# Design review: a helical minibinder on the acidic face of a response regulator

The target is a response regulator from Emticicia, possibly one domain of a longer protein. Response regulators are bacterial signalling proteins, typically switched by phosphorylation of an aspartate.

Target sequence: MTKLNYHIILADDDEDDRTFFKEALLETESSVTVNTASDGIELMNLLSHTLPDAIFLDLNMPFKNGQECLSEIKNNRRYKNIPVVIYSTSSNVDQINSTFKAGANLYISKPDSYLKLKIILKKVFTLKCEEYKPQPDKEKFVLKY

The binder is a 63-residue minibinder.

Starting binder sequence: SFLQLMRDRAAAANGGRPVDVLPDPVLREGVYQASRRYKAALDRGDHELAERIARDALRELFN

Computed backbone of the complex, before any changes:
């Protein structure tokens, strides 16, 4: 059951973070493609046209923030089974807990180096989204790297 | 955006022609670190440090 091409959406309002994510992905996972959204409204529009294999979701976005998007996705029959990976600058316990409760599948703090970003992407896509489809135990929700 | 600042300045230094500011993995690491330090300096109001970070990153790009 190995998927040859893996399609994700990255929703993040920071142009630099979108660019670095795409560059790191190209260097680590040639079988993964990414579409980007710069805010929550654009994310929901992309979902209405294409169902990705996973969503990487920044929490701090204008117009419709990441928590609002997460709730909408997990309450929609079409989208609720798509794994949602939180990709945030924050390690705030309240945000970790609220996103876990809302049904997010993995929590990643944005790394402090480009090398770590590549390591994270390698680790996430080696495990494949199927291993994240059931929400993990709370203890394993935040990705250690 | 730090990357857009770098693109604009690199093009100005290259006769107005676009320059790839992320040409290889080594420079990507350096530019990533510079972007984070630049944003942190701006968040603290340290515009002199932010400008030095941008200048150093641009110099490294053309080495």
């Amino acid at each position: 059951m190995t998927k040859l091409n893996y399609h994700i959406i990255l929703a993040d309002d920071d142009e630099d973070d979108r660019t670095f994510f795409k560059e790191a992905l190209l260097e680590t996972e040639s079988s993964v493609t990414v579409n980007t959204a710069s805010d929550g409204i654009e994310l929901m529009n992309l979902l209405s046209h294409t169902l990705p294999d996973a969503i990487f979701l920044d929490l701090n976005m204008p117009f419709k923030n990441g928590q609002e998007c997460l709730s909408e996705i997990k309450n929609n029959r079409r989208y609720k089974n798509i794994p949602v990976v939180i990709y945030s600058t924050s390690s705030n316990v309240d945000q970790i807990n609220s996103t876990f409760k809302a049904g997010a599948n993995l929590y990643i703090s944005k790394p402090d180096s480009y090398l770590k970003l590549k390591i994270i992407l390698k680790k996430v896509f080696t495990l494949k989204c199927e291993e994240y489809k059931p929400q993990p135990d709370k203890e394993k929700f935040v990705l250690k790297y | 955006s730090f990357l857009q600042l770098m693109r604009d300045r690199a093009a100005a230094a290259n006769g107005g022609r676009p320059v790839d500011v992320l040409p290889d993995p080594v420079l990507r690491e350096g530019v990533y670190q510079a972007s984070r330090r630049y944003k942190a300096a701006l968040d603290r109001g340290d515009h002199e440090l932010a400008e030095r970070i941008a200048r150093d990153a641009l110099r490294e790009l053309f080495n």

The site has two sides. One is a strongly acidic stretch, target Asp14 to Asp17, running into a helix that shows Phe20, Glu23 and Glu27. The other is a loop, target Lys110 to Ser113, leading into a helix with Tyr114, Leu115, Leu117 and Lys118.

In the starting design, the binder's first helix sets Leu3 against target Asp16, Thr19 and Phe20, while Arg7 pairs with Glu15. Its second helix does most of the work: Arg28 pairs with Glu23 and Glu27, Glu29 and Tyr32 hold the Pro111 to Leu115 segment, Ser35 sits by Asp16 and Phe20, and Lys39 pairs with Asp14 and Asp16. Structures and outcomes alike are computed, judged at the binding interface, and nothing here has been measured.

Step 1. Three replacements are made in the starting design, the first baseline: p.Phe2Glu and p.Leu3Tyr in the first helix, and p.Leu22Pro in a loop. Phe2 gives target Asp16 a backbone hydrogen bond; Leu3 does the same and also packs on Asp16, Thr19 and Phe20; Leu22 packs on Phe20. The trio is predicted to bind worse, so the baseline stays. Glu2 and Pro22 hold no steady target contact, and Tyr3 keeps only Asp16. Ser1 and Ser35 also lose their hydrogen bonds, despite new salt bridges from Arg7 and Arg36. A likely reason is the loss of nonpolar cover over Phe20.

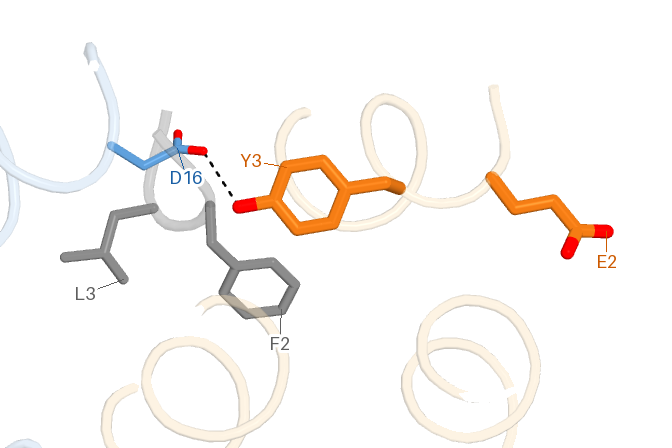
Binder p.Phe2Glu and p.Leu3Tyr near target Asp16, with old side chains gray, new ones orange and the target blue. Each close-up shows one of several predicted models, with close polar atoms joined by dashes; only those that persist from model to model count as bonds in the text.

Step 2. Two replacements fall in the second helix: p.Val31Leu and p.Ser35Phe. Val31 only grazes target Phe20, while Ser35 hydrogen-bonds to Asp16 and packs on Phe20. The modelled interaction gets stronger, and this pair becomes the baseline. Phe35 now packs on Asp14, Asp16, Asp17 and Phe20, while Leu31 makes no more contact than Val31 did. Arg36 gains a salt bridge with Asp17, and Lys39 keeps Asp14 but lets go of Asp16. The broad aromatic ring against Phe20 probably contributes, though the two replacements are not separated.

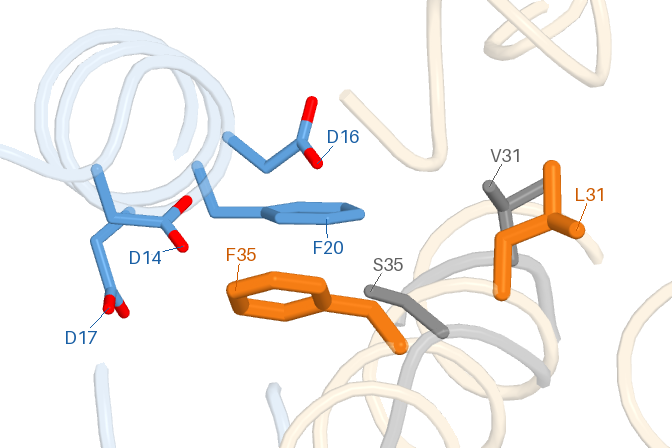
Binder p.Val31Leu and p.Ser35Phe beside target Asp14, Asp16, Asp17 and Phe20.

Step 3. The replacements are p.Leu22Phe, p.Glu29Gln and p.Lys39Leu. In the baseline, Leu22 packs on target Phe20, Glu29 packs on Ser113 and Tyr114 and hydrogen-bonds to the backbone of Tyr114 and Leu115, and Lys39 pairs with Asp14. Together they are expected to hurt badly, and the baseline holds. Phe22 actually reaches more of the target, adding Thr19 and Glu23. Gln29, however, keeps only its packing on Tyr114, and Leu39 merely grazes Asp14. Losing a positive charge beside an aspartate is a plausible part of the cost.

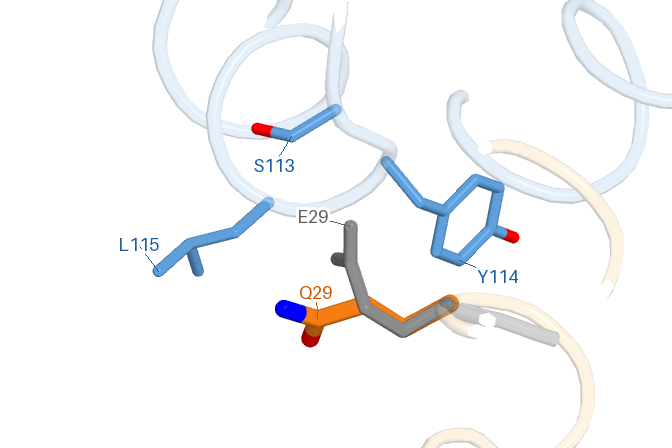
Binder p.Glu29Gln near target Ser113, Tyr114 and Leu115.

Step 4. Next come p.Leu31Pro and p.Tyr32Phe, neighbours in the second helix. Leu31 lightly touches target Phe20; Tyr32 packs on Phe20, Pro111, Asp112, Ser113 and Tyr114, and hydrogen-bonds to the backbone of Pro111. The result is predicted to bind much worse, leaving the baseline alone. Phe32 keeps most of the packing and adds Leu117, but the hydrogen bond goes, and Arg36 makes one to Pro111 instead. Proline generally sits poorly within a helix, which may explain much of the drop; the share owed to Tyr32 stays unknown.

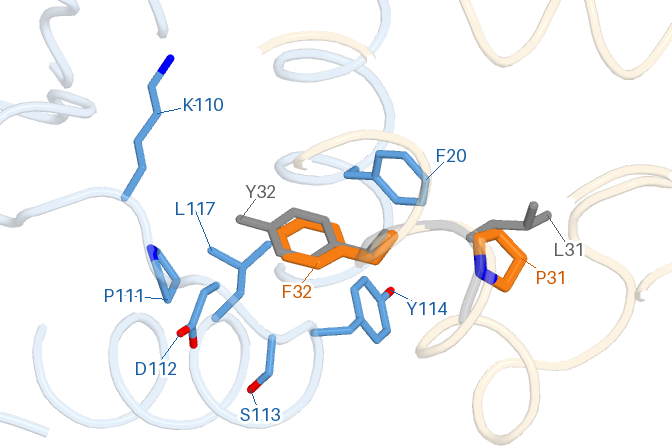
Binder p.Leu31Pro and p.Tyr32Phe, with target Phe20, Lys110 to Tyr114 and Leu117.

Step 5. Here p.Leu31Val restores the starting residue, and p.Phe35Tyr adds a hydroxyl to the ring that packs on target Asp14, Asp16, Asp17 and Phe20. The pair is expected to hurt, and the baseline is kept. Yet Tyr35 hydrogen-bonds to Asp14 and Asp17 while still packing on Asp16, Asp17 and Phe20, and Val31 touches Phe20 as lightly as Leu31 does. Tyr32 loses its packing on Pro111. These contacts do not clearly account for the decline.

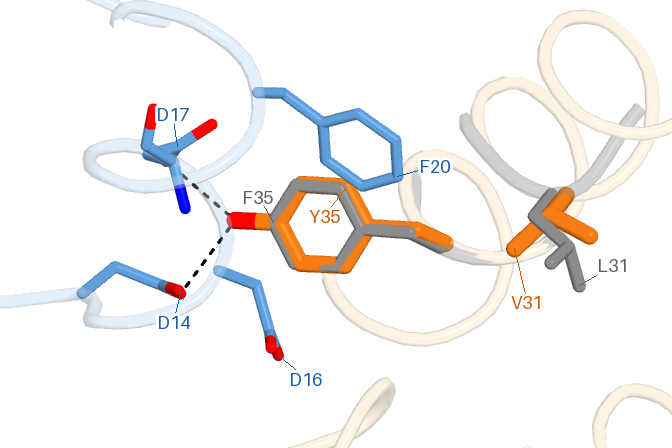
Binder p.Leu31Val and p.Phe35Tyr near target Asp14, Asp16, Asp17 and Phe20.

Step 6. Two aromatic residues change at once: p.Tyr32Val and p.Phe35His. Tyr32 spans target Phe20 and the Pro111 to Tyr114 segment, and Phe35 covers Phe20 and the neighbouring aspartates. The modelled interaction becomes much weaker, so neither is carried forward. Val32 holds Phe20, Ser113 and Tyr114 but loses Pro111 and Asp112. His35 hydrogen-bonds to Asp14 and packs on Asp16 and Phe20 only. The likely reason is size, since the smaller valine cannot span what tyrosine does.

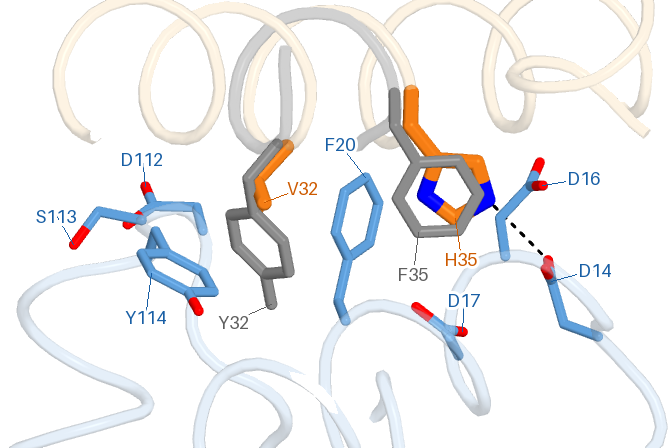
Binder p.Tyr32Val and p.Phe35His against target Asp14, Asp16, Asp17, Phe20 and Asp112 to Tyr114.

Step 7. The replacements are p.Leu3Phe, p.Glu29Asp and p.Lys39Gln. Leu3 bonds through its backbone to target Asp16 and packs on Asp16, Thr19 and Phe20; Glu29 holds Ser113, Tyr114 and Leu115; Lys39 pairs with Asp14. This set is predicted to bind much worse, and the baseline stands. Phe3 reproduces every contact of Leu3. Asp29 keeps its hydrogen bonds but no longer packs on Ser113, and Gln39 hydrogen-bonds to Asp14 and Asp17. Gln39 has no charge to offer the aspartates, which may matter more than its extra bond.

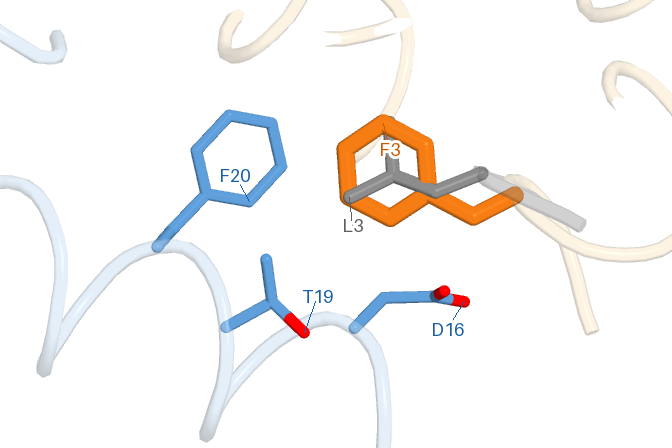
Binder p.Leu3Phe over target Asp16, Thr19 and Phe20.

Step 8. At the binder's first residue comes p.Ser1Tyr, and in the second helix p.Phe35His. Ser1 hydrogen-bonds to target Asp16, and Phe35 packs on Asp14, Asp16, Asp17 and Phe20. A large loss is predicted, and the baseline does not move. Tyr1 still reaches Asp16, now through its backbone. His35 hydrogen-bonds to Asp17 and keeps its packing except on Asp14. Histidine is more polar than phenylalanine, so it may suit the Phe20 surface less well.

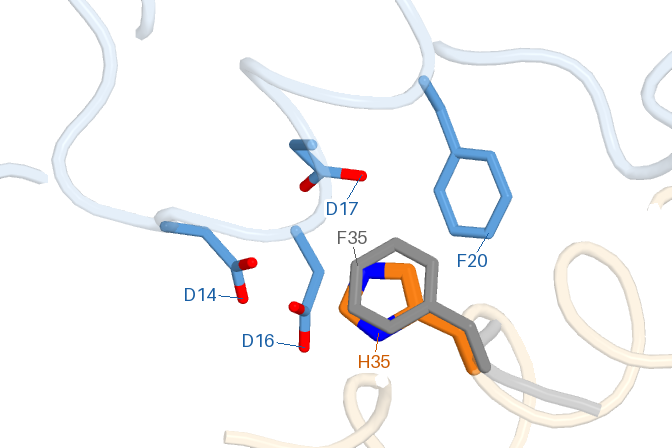
Binder p.Phe35His near target Asp14, Asp16, Asp17 and Phe20.

Step 9. Three contact residues are trimmed or neutralized: p.Leu3Val, p.Phe35Asn and p.Lys39Leu. Leu3 and Phe35 both pack on target Phe20, and Lys39 pairs with Asp14. The combination is expected to hurt severely, and the baseline remains. Val3 keeps its backbone bond to Asp16 but drops Thr19, Asn35 only grazes Asp16 and Phe20, and Leu39 has no steady contact. Small, polar asparagine probably leaves Phe20 poorly covered.

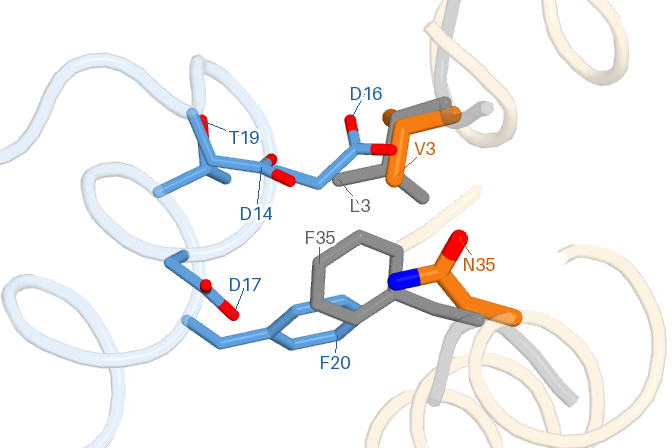
Binder p.Leu3Val and p.Phe35Asn near target Asp14, Asp16, Asp17, Thr19 and Phe20.

Step 10. This step pairs p.Ser1His with p.Glu29Ile. Ser1 hydrogen-bonds to target Asp16; Glu29 packs on Ser113 and Tyr114 and bonds to the backbone of Tyr114 and Leu115. The pair is predicted to bind much worse, and the baseline is unchanged. His1 still meets Asp16, through its backbone, but Ile29 is left with packing on Tyr114 alone. An isoleucine side chain cannot hydrogen-bond, which fits the loss.

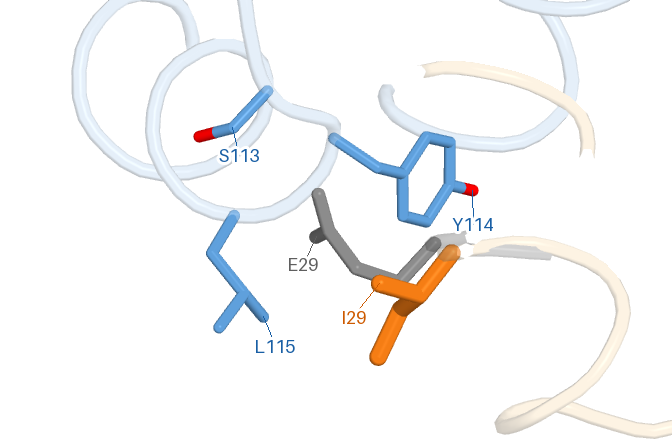
Binder p.Glu29Ile beside target Ser113, Tyr114 and Leu115.

Step 11. The replacements are p.Leu22Val and p.Glu29Lys. Leu22 packs on target Phe20, and Glu29 anchors Ser113, Tyr114 and Leu115. The modelled interaction gets weaker, and the baseline survives. Val22 only brushes Thr19 and Glu23, and Lys29 only brushes Tyr114, while Arg28 adds packing on Phe20 and Glu23. Reversing the charge at position 29 probably removes the side chain's fit to the Tyr114 and Leu115 backbone.

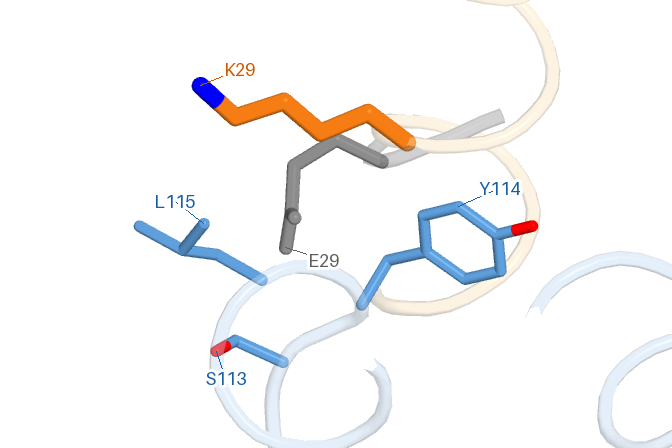
Binder p.Glu29Lys near target Ser113, Tyr114 and Leu115.

Step 12. Here p.Glu29Tyr joins p.Lys39Glu. The old residues are the hydrogen-bonding Glu29, at target Ser113 to Leu115, and Lys39, paired with Asp14. The outcome is a much worse prediction, so the baseline stays in place. The model no longer settles on a trustworthy placement for the binder, so new contacts cannot be read. Putting a negative charge at position 39, by an acidic stretch, is a plausible contributor.

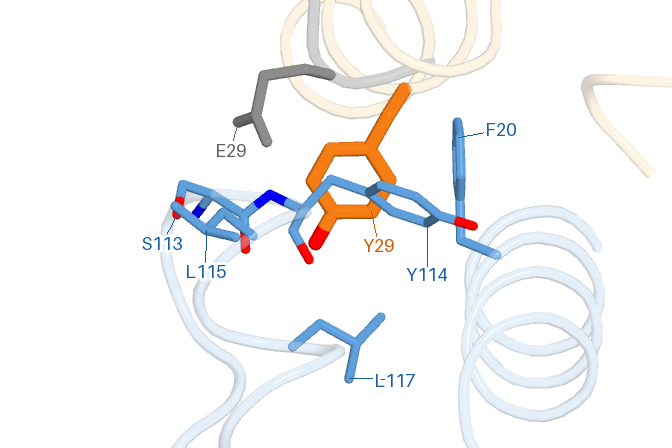
Binder p.Glu29Tyr laid onto the earlier design's pose, with target Phe20, Ser113, Tyr114, Leu115 and Leu117.

Step 13. The same p.Lys39Glu now comes with p.Leu3Pro. Leu3 has its backbone bond to target Asp16 and its packing on Asp16, Thr19 and Phe20; Lys39 has its salt bridge with Asp14. Again the pair is expected to hurt greatly, and the baseline carries on. Pro3 packs only on Asp16, Leu22 loses Phe20, and Glu39 sits close to Asp14. Those two negative charges should repel, though the damage at Leu3 is not separable.

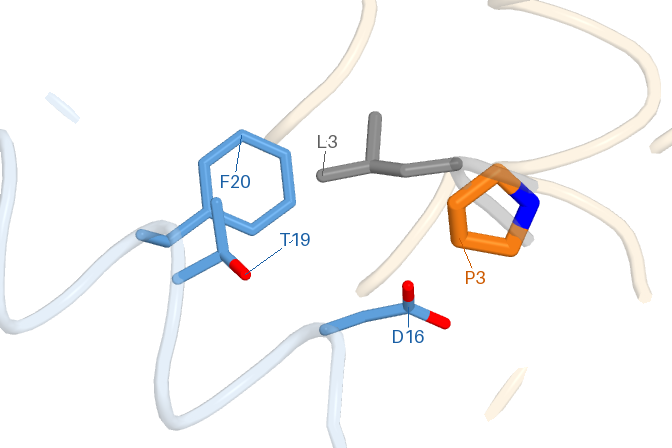
Binder p.Leu3Pro near target Asp16, Thr19 and Phe20.

Step 14. Three replacements span both helices: p.Leu3Gln, p.Arg28Phe and p.Phe35Ile. Leu3 packs on target Asp16, Thr19 and Phe20, Arg28 pairs with Glu27 and packs on Tyr114, and Phe35 covers Phe20 and the aspartates. The modelled interaction is much weaker, and the baseline is retained. Gln3 gains hydrogen bonds around Glu15, Asp16 and Thr19 but loses Phe20. Phe28 packs on Phe20, Glu23 and Tyr114, while Ile35 keeps only Asp16 and Phe20. The missing positive charge opposite Glu27 may be part of the cost.

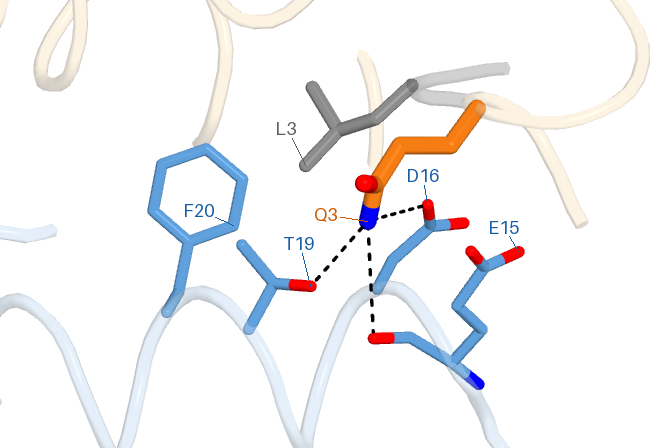
Binder p.Leu3Gln near target Glu15, Asp16, Thr19 and Phe20.

Step 15. The replacements are p.Pro23Ala in a loop, and p.Glu48Ala and p.Leu58Met in the third helix. None of the old residues has a steady target contact. The trio is predicted to bind better, and it becomes the baseline. The new residues do not touch the target either, and the one noted change, Arg28 coming close to the like-charged Lys118, would not be expected to help. The contacts leave this gain unexplained.

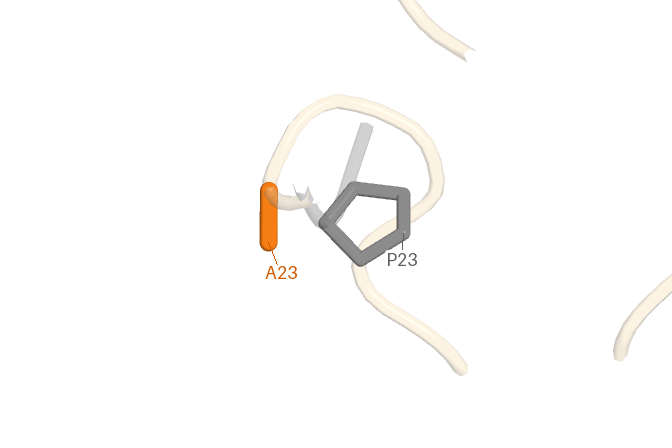
Binder p.Pro23Ala, with no target residue close enough to be drawn.

Step 16. Built on that new baseline are p.Phe2Tyr, p.Leu3Phe and p.Phe35Ile. Phe2 and Leu3 bond through their backbones to target Asp16, Leu3 also packs on Thr19 and Phe20, and Phe35 packs on Asp14, Asp16, Asp17 and Phe20. The set is predicted to bind much worse, and the baseline is not replaced. Tyr2 and Phe3 preserve the old contacts, but Ile35 loses Asp14 and Asp17. Isoleucine lacks the flat aromatic ring of phenylalanine, a likely though unisolated reason.

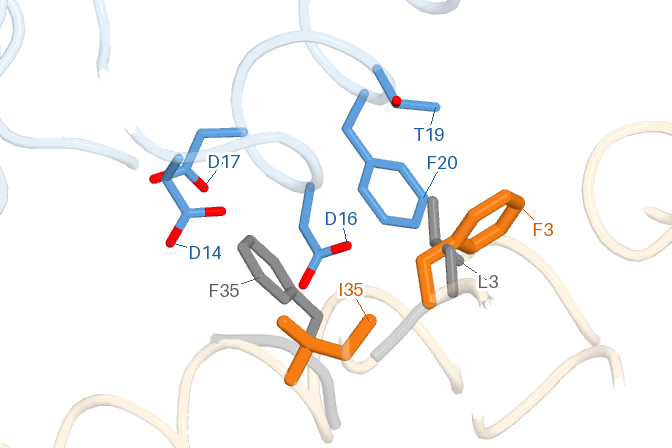
Binder p.Leu3Phe and p.Phe35Ile near target Asp14, Asp16, Asp17, Thr19 and Phe20.

The best design overall is the baseline from step 15, predicted to bind much better than the start. It carries p.Pro23Ala, p.Val31Leu, p.Ser35Phe, p.Glu48Ala and p.Leu58Met.

Final binder sequence: SFLQLMRDRAAAANGGRPVDVLADPVLREGLYQAFRRYKAALDRGDHALAERIARDAMRELFN

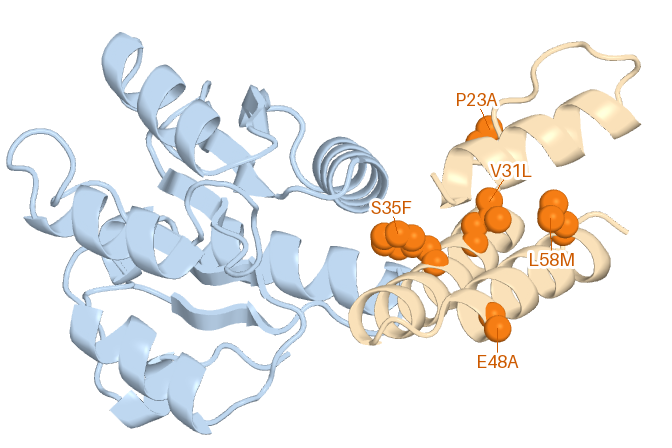
The whole final complex, target pale blue and binder pale orange, with the side chains that differ from the start as orange spheres.

What this target wants, as far as the predictions go, is a binder that combines nonpolar cover with well-placed charge. Every step changes several residues, so each lesson is a leaning, not proof. Position 35 favors phenylalanine over target Phe20 and its neighbouring aspartates; sets containing tyrosine, histidine, asparagine or isoleucine there all fare worse, even when new hydrogen bonds form. Position 32 favors tyrosine, which both packs and bonds to the Pro111 backbone. Position 29 favors glutamate, held by the backbone of Tyr114 and Leu115; no set with a substitute keeps pace, including one with the similar aspartate.

Position 39 favors a positive lysine facing Asp14, and a negative residue there looks especially unwise. Arg28, opposite Glu27, is best kept, though it is tested only once. Leucine at positions 3 and 22 serves the Phe20 side well, but phenylalanine at either keeps the contacts, so its poor showing may belong to its partners. Proline in the contact helices is best avoided. Finally, residues away from the interface deserve attention too, since replacements there are predicted to help for reasons the contacts do not show.